# Nanobody recognition of HTH_XRE from Clostridioides difficile

The starting design is a nanobody (VHH) that rests its CDR1 and CDR3 loops against a mostly helical patch of the target, HTH_XRE from Clostridioides difficile.

Target sequence: MVIYSIYYYVIIYYVLSSIYIVFGTYFRYYIIKKVAIKLLDIQINKLLENQNKTRYWLAKQIGMTHQNLTKLANNNTNSIKFDSLEKICMALKCSPNELFGWEQDK

Starting nanobody: QVQLVESGGGLVQVGGSLRLSCVVSGSTADDGYLGWYRQAPGKRREMVADIDVNGNAEYAGSVKGRFTISRDNAKKTSYLQMNNVKPEDTGVYYCRLEDDYLYWGQGTQVTVSS

Computed backbone of the complex, before any changes:
Amino acid sequence: MVIYSIYYYVIIYYVLSSIYIVFGTYFRYYIIKKVAIKLLDIQINKLLENQNKTRYWLAKQIGMTHQNLTKLANNNTNSIKFDSLEKICMALKCSPNELFGWEQDK
Amino acid sequence: QVQLVESGGGLVQVGGSLRLSCVVSGSTADDGYLGWYRQAPGKRREMVADIDVNGNAEYAGSVKGRFTISRDNAKKTSYLQMNNVKPEDTGVYYCRLEDDYLYWGQGTQVTVSS
Repeated sequence: MVIYSIYYYVIIYYVLSSIYIVFGTYFRYYIIKKVAIKLLDIQINKLLENQNKTRYWLAKQIGMTHQNLTKLANNNTNSIKFDSLEKICMALKCSPNELFGWEQDK
Repeated sequence: QVQLVESGGGLVQVGGSLRLSCVVSGSTADDGYLGWYRQAPGKRREMVADIDVNGNAEYAGSVKGRFTISRDNAKKTSYLQMNNVKPEDTGVYYCRLEDDYLYWGQGTQVTVSS
């Protein structure tokens, strides 16, 4: 009787621990997937390709160095000035949402 | 009309060296960006090296320290010096000019053999 009771507790604990591991794994997967889905992914290269234009051309249109524009276009920066944002959107004839690549219904 | 003509491709042994050249003709901006891209069979075209009018170069990590890009602005020519070549360097090498538009050469085959 006592041995079977301990055995049931071990089995129940193992099952609950497995459920906890599964839920912990799912929550970790959800967090990783949320982080892996970029909330902001600069689409300058795609927008330029769609218009048959280059970063060289865009840099001249907005008064930015090609080097700085390339860092921005490759998502190698952590900020953008409002003035630059406005000029880029005007030159590419795009919205800020299109520029930032936000996941929204099209 | 802008035209890019590559030369210098061919067969090279592993660990060997090869020099590619690209001559740009036609009306282009003097300060355009010259570069080299490559495409292996079954792979997407990838950047190898790029160089601005002042000689500042960028390289793919896979070729850094082995390949050197340079340019002669008077001749409107770019060069890719390929040293210590590896089998994974095999592919079609394309010259690229970036000014207001992208211009591509027809490509030159580089084959690295053992």

Residues are numbered sequentially along each chain, without an antibody numbering scheme. All structures are computed, and each verdict rests on a prediction of the interface, not on a measured affinity.

In CDR1, Ala29, Asp31 and Tyr33 gather around target Tyr56. Asp31 hydrogen-bonds to it and forms a salt bridge with target Lys60, while Tyr33 also touches target His66. In CDR3, Glu98 hydrogen-bonds to His66 and to the backbone of target Arg55 and Tyr56. Glu98 and Asp99 both contact target Thr54 and Tyr56, and Leu102 leans on Thr54.

Each step mutates the current lead, the best design so far, and is compared with it. Mutations always refer to the nanobody.

## Step 1: Y33N/Y101T

Predicted affinity is lower with Y33N/Y101T, and the starting design remains the current lead. Tyr33 in CDR1 lies against target Tyr56 and His66, whereas Tyr101 in CDR3 only grazes target Asn52, Lys53 and Thr54. The variant cannot be placed with confidence. Losing the better-engaged ring at 33 is a plausible cause, but the two mutations are not separated.

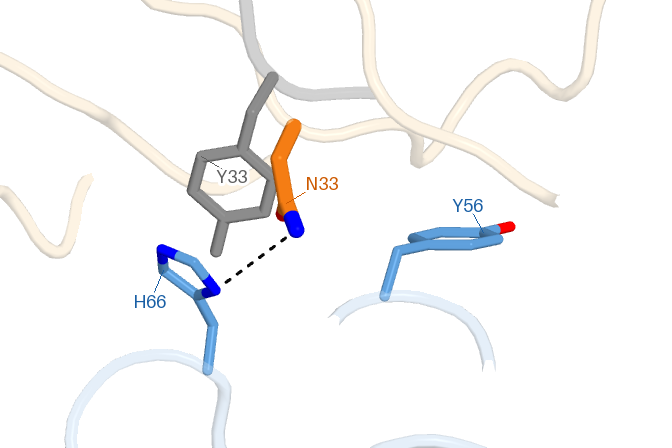
Y33N beside target Tyr56 and His66, with the old side chain gray, the new one orange and target residues blue. Here and below, any dashes link polar atoms that lie close in one sampled model; a bond that most other predictions lack is treated as absent in the text.

## Step 2: N56Y

N56Y raises predicted affinity and becomes the current lead. Asn56 in CDR2 has no stable contact, but the larger tyrosine reaches target His66 and Gln67. Binder Tyr33 and Asp50 now engage target Arg55, the latter through a salt bridge, and Asp52 meets His66. Ala29 and Glu98 stop packing against target Tyr56, and Glu98 loses its bond to His66. The ring appears to draw CDR2 into the interface.

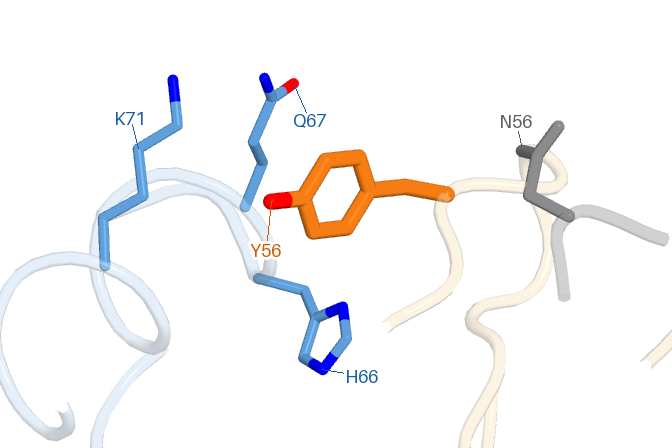
N56Y with target His66, Gln67 and Lys71.

## Step 3: D52N

With D52N, predicted affinity falls, and the mutation is dropped. Asp52 in CDR2 rests on target His66; the similarly sized, neutral asparagine finds no lasting partner. Binder Tyr33 and Asp50 let go of target Arg55, and binder Tyr56 leaves Gln67, although Glu98 recovers its earlier contacts. This small change seems to undo much of the arrangement gained in step 2.

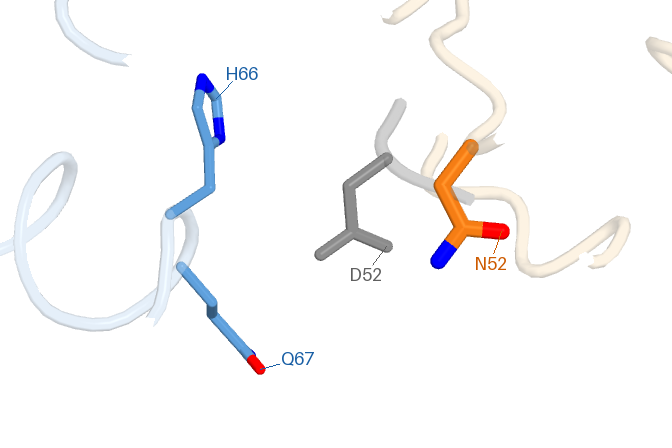
D52N with target His66 and Gln67.

## Step 4: Y33L

Predicted affinity is much lower for Y33L, so the current lead stands. Tyr33 spans target Arg55, Tyr56 and His66, and with leucine no reliable pose emerges. Leucine is hydrophobic but shorter, with neither a flat face nor a hydroxyl, so it is probably a poor match for these aromatic and charged neighbors.

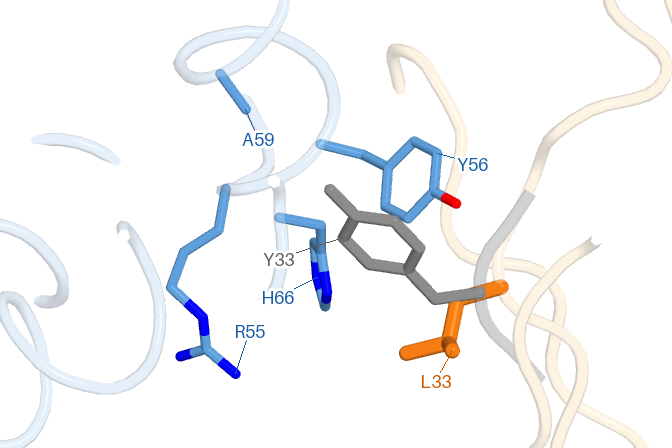
Y33L with target Arg55, Tyr56, Ala59 and His66.

## Step 5: D52N/N54Y

The CDR2 pair D52N/N54Y lowers predicted affinity sharply and is discarded. In the current lead, Asp52 touches target His66 and Asn54 has no regular partner; the variant has no trustworthy placement. D52N alone costs less, which suggests that a bulky ring at 54 adds to the harm, at least alongside Asn52.

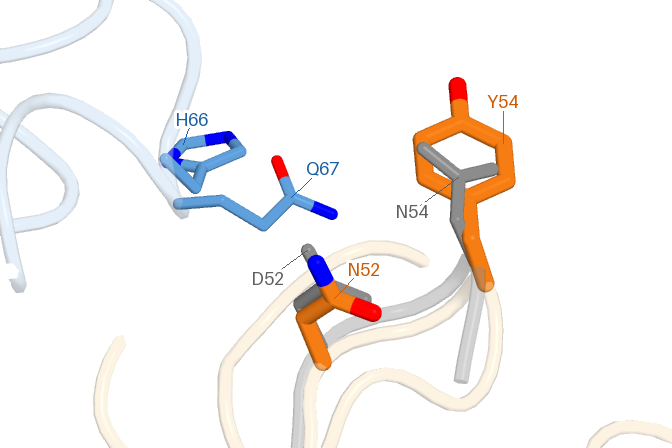
D52N/N54Y with target His66 and Gln67.

## Step 6: E58Y/E98F

E58Y/E98F gives a far lower predicted affinity and is not kept. Glu58 in CDR2 lies against target Thr70. Glu98 in CDR3 packs on target Thr54 and Arg55, forms a salt bridge with Arg55, and accepts hydrogen bonds from the backbone of Arg55 and Tyr56. Phenylalanine can make none of those polar bonds, which may be why the complex is no longer confidently modelled, though E58Y could also contribute.

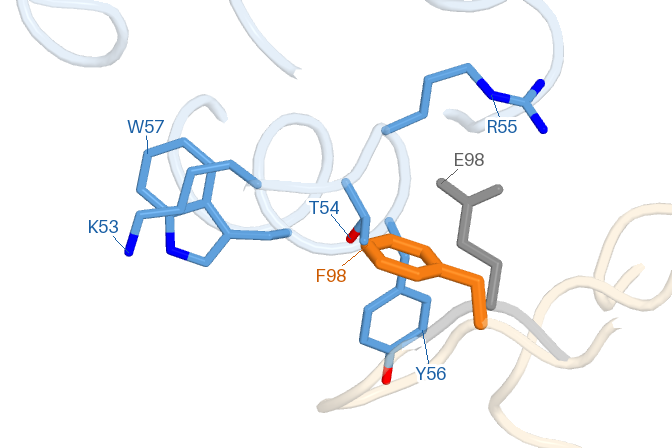
E98F, with the variant laid onto the earlier design's pose, near target Lys53, Thr54, Arg55, Tyr56 and Trp57.

## Step 7: E98Q

E98Q also brings a large drop in predicted affinity, leaving the current lead in place. Glutamine keeps the length of glutamate but swaps a charged oxygen for an amide nitrogen, and the pose becomes uncertain. The site seems to call for a carboxylate, which can accept bonds from the target's backbone NH groups while pairing with target Arg55.

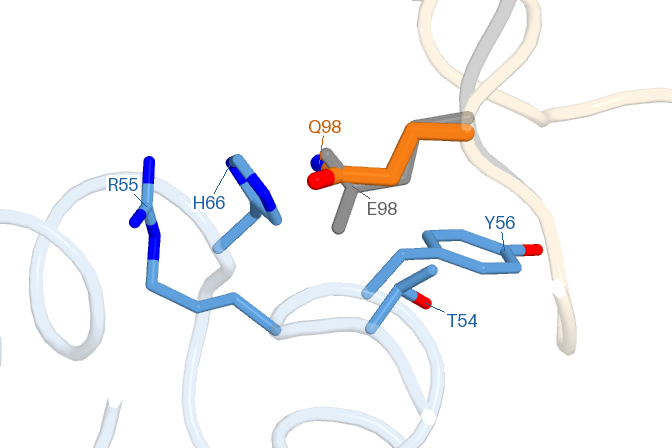
E98Q with target Thr54, Arg55, Tyr56 and His66.

## Step 8: D31V

Predicted affinity drops steeply with D31V, which is set aside. Asp31 in CDR1 packs against and hydrogen-bonds to target Tyr56 and pairs with target Lys60. Valine holds no steady contact, and the nanobody shifts. Glu98 regains target Tyr56 and His66, and Asp100 meets Trp57, but Tyr33 and Asp50 lose Arg55 and Asp52 loses His66. The polar contacts of Asp31 probably help fix the nanobody's orientation.

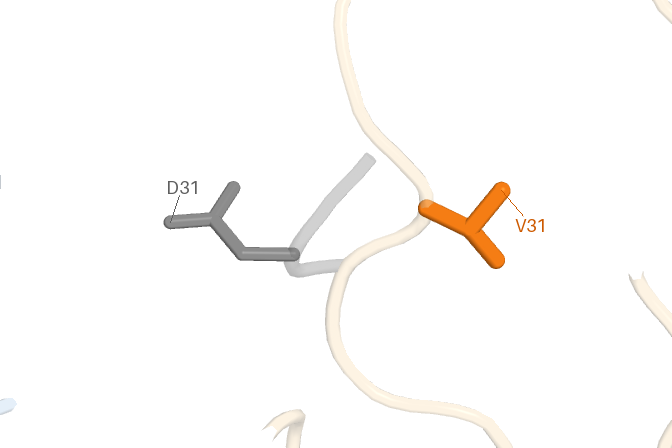
D31V, with the old binder laid onto the new pose and no target residue close enough to be drawn.

## Step 9: Y56L

Y56L has a lower predicted affinity, so the tyrosine stays. Leucine fails to hold target His66 and Gln67 as the ring does. Binder Tyr33, Asp50 and Asp52 also lose the contacts gained in step 2, while Glu98 returns to target Tyr56. Hydrophobicity alone appears insufficient here; reach and a broad face probably matter.

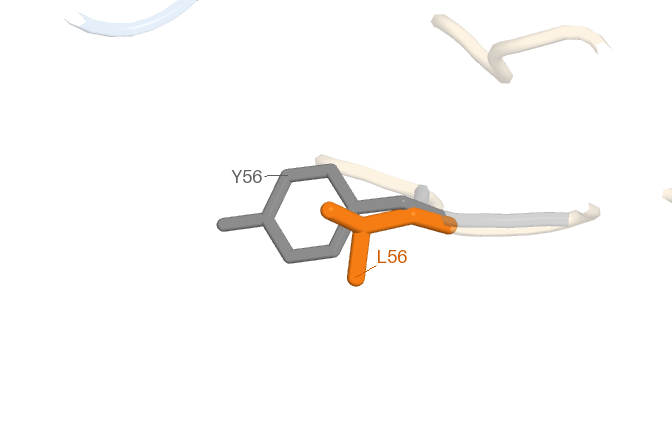
Y56L, with the old binder laid onto the new pose and no target residue near enough to show.

## Step 10: D31Q/D50N

For D31Q/D50N, predicted affinity is far lower, and neither mutation is retained. Asp31 pairs with target Lys60 and bonds to target Tyr56, while Asp50 in CDR2 pairs with target Arg55. With neutral amides at both positions, no dependable pose is found. Removing negative charge opposite a basic surface is a likely cause, although each mutation's share is unknown.

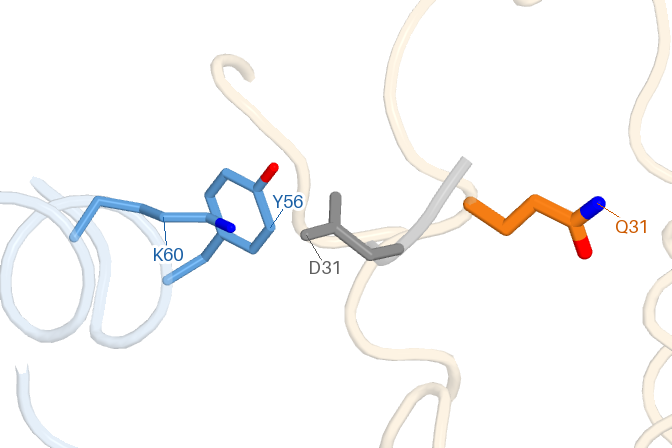
D31Q, with the variant laid onto the earlier design's pose, near target Tyr56 and Lys60.

## Step 11: D50E/D99T

Predicted affinity is higher with D50E/D99T, and both mutations pass into the current lead. The longer Glu50 keeps the salt bridge to target Arg55 and adds a hydrogen bond to His66. In CDR3, Thr99 repeats the contacts of aspartate: a bond from its backbone to target Thr54 and packing on target Tyr56. Glu98 also packs on that tyrosine again. The extra reach at 50 may help, but the gain belongs to the pair.

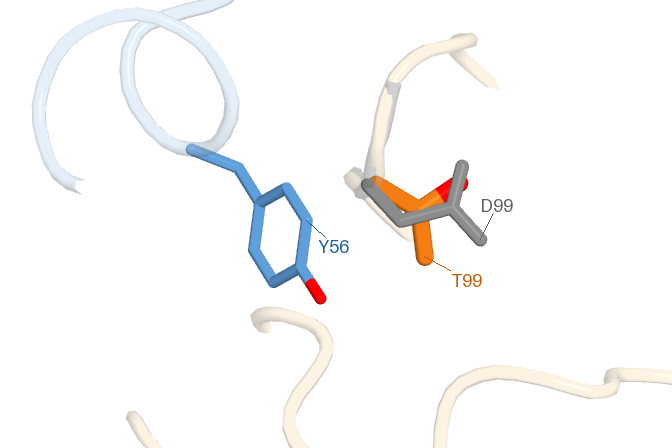
D99T with target Tyr56.

## Step 12: D100Y

D100Y makes predicted affinity much lower and is rejected. Asp100 in CDR3 only brushes target Thr54, Tyr56 and Trp57, whereas tyrosine packs against the latter two. Binder Tyr33 and Val53 gain contacts with target His66, but Glu50 and Asp52 lose their hydrogen bonds to it, and Glu98 loses its packing on target Tyr56. This exchange does not readily explain so large a fall; removing an acid near target Lys60 may contribute.

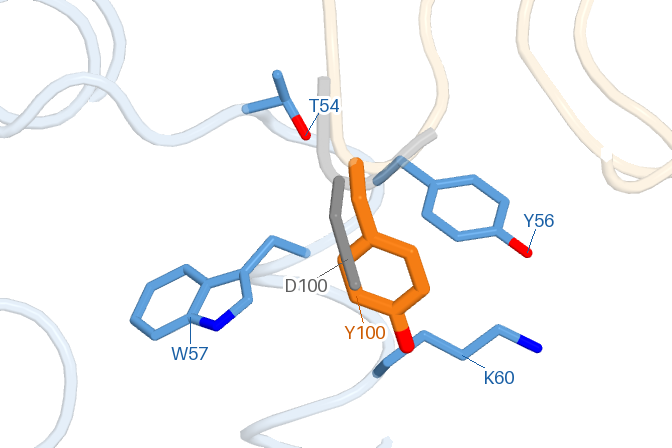
D100Y with target Thr54, Tyr56, Trp57 and Lys60.

## Step 13: D52L

D52L yields a higher predicted affinity and takes over as the current lead. Asp52 packs on and hydrogen-bonds to target His66; leucine gives up the bond but covers both His66 and Gln67. Binder Tyr33 now hydrogen-bonds to His66 and Asn54 to Gln67, and binder Tyr56 reaches Lys71. Lost are the Asp31 salt bridge, the Glu50 bond to His66 and Glu98's packing on target Tyr56. Since asparagine loses contact here and leucine extends it, snug packing may matter more than charge.

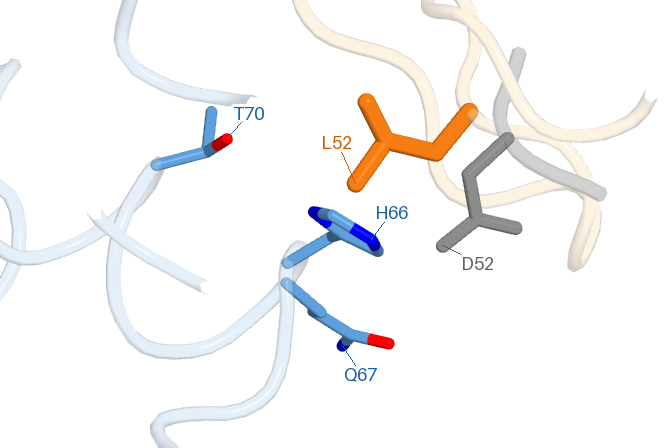
D52L with target His66, Gln67 and Thr70.

## Step 14: E98D

Shortening the acid with E98D lowers predicted affinity, and glutamate is kept. Aspartate still bonds to the backbone of target Tyr56, and it both packs on and bonds to Thr54, but it loses all contact with Arg55. A salt bridge that the current lead makes from Asp100 to target Lys60 also disappears. Taken with E98Q, this suggests that both charge and length count.

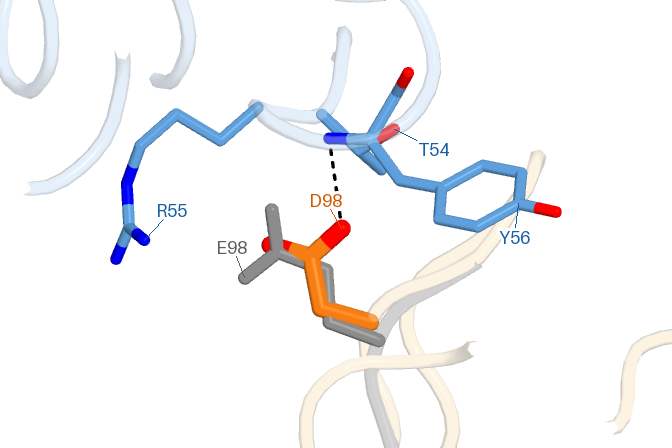
E98D with target Thr54, Arg55 and Tyr56.

## Step 15: Y56N

Predicted affinity is lower after the reversion Y56N, so the current lead is unchanged. Binder Tyr56 lies against target Gln67 and Lys71, while asparagine just skims Gln67. Nearby, binder Glu58 loses its packing on target Asn74 and its hydrogen bond to Asn76. The ring appears to support this whole edge of the interface.

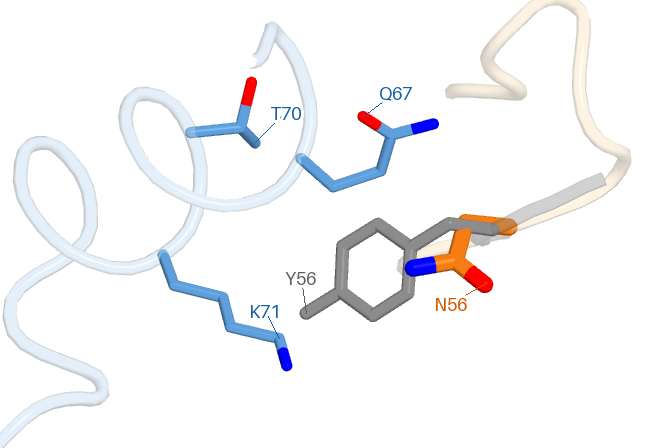
Y56N with target Gln67, Thr70 and Lys71.

## Step 16: Y33S

Y33S results in a much lower predicted affinity and is not adopted. Tyr33 packs among target Arg55, Tyr56 and His66 and hydrogen-bonds to the histidine; serine scarcely reaches Arg55. Binder Glu98 and Thr99 also lose contacts with target Tyr56. A hydroxyl seems of little use without the ring that fills the site and positions it.

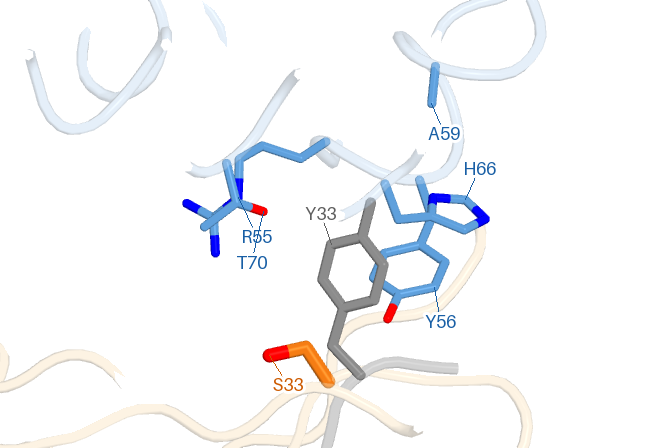
Y33S with target Arg55, Tyr56, Ala59, His66 and Thr70.

## The final design and what the target favors

The best design is the one from step 13, carrying D50E/D52L/N56Y/D99T. Its interface is confidently modelled, and its predicted affinity is far higher than that of the start.

Final nanobody: QVQLVESGGGLVQVGGSLRLSCVVSGSTADDGYLGWYRQAPGKRREMVAEILVNGYAEYAGSVKGRFTISRDNAKKTSYLQMNNVKPEDTGVYYCRLETDYLYWGQGTQVTVSS

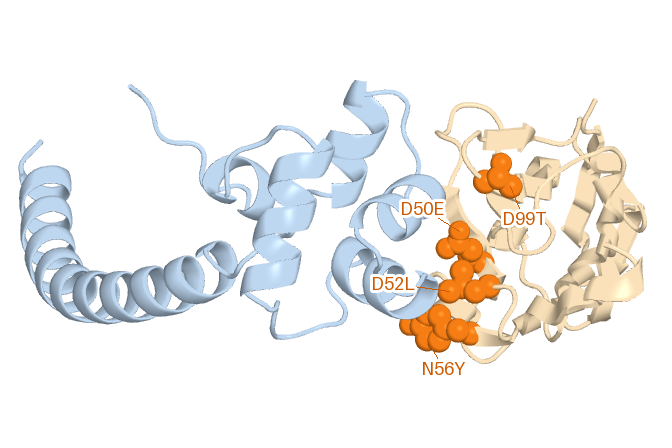
The final complex, with the target pale blue, the binder pale orange and side chains that differ from the start as orange spheres.

The predictions favor an aromatic center with acids around it. Binder Tyr33 sits among target Arg55, Tyr56 and His66. Glu98 supplies a carboxylate long enough to join Arg55 and the adjoining backbone, while Glu50 also pairs with Arg55. Asp31 bonds to target Tyr56, and Asp100 pairs with Lys60. Binder Arg96 lies near the like-charged Arg55, but no step tests its effect.

Along target His66, Gln67 and Lys71, the predictions favor packing by leucine at binder position 52 and tyrosine at 56, supported by hydrogen bonds from Asn54 and Glu58. Position 99 bonds through its backbone and accommodates aspartate or threonine.

They disfavor smaller, nonaromatic side chains at 33 and 56, a neutral or shortened side chain at 98, asparagine at 52, and replacing the acid at 31 with valine or at 100 with tyrosine.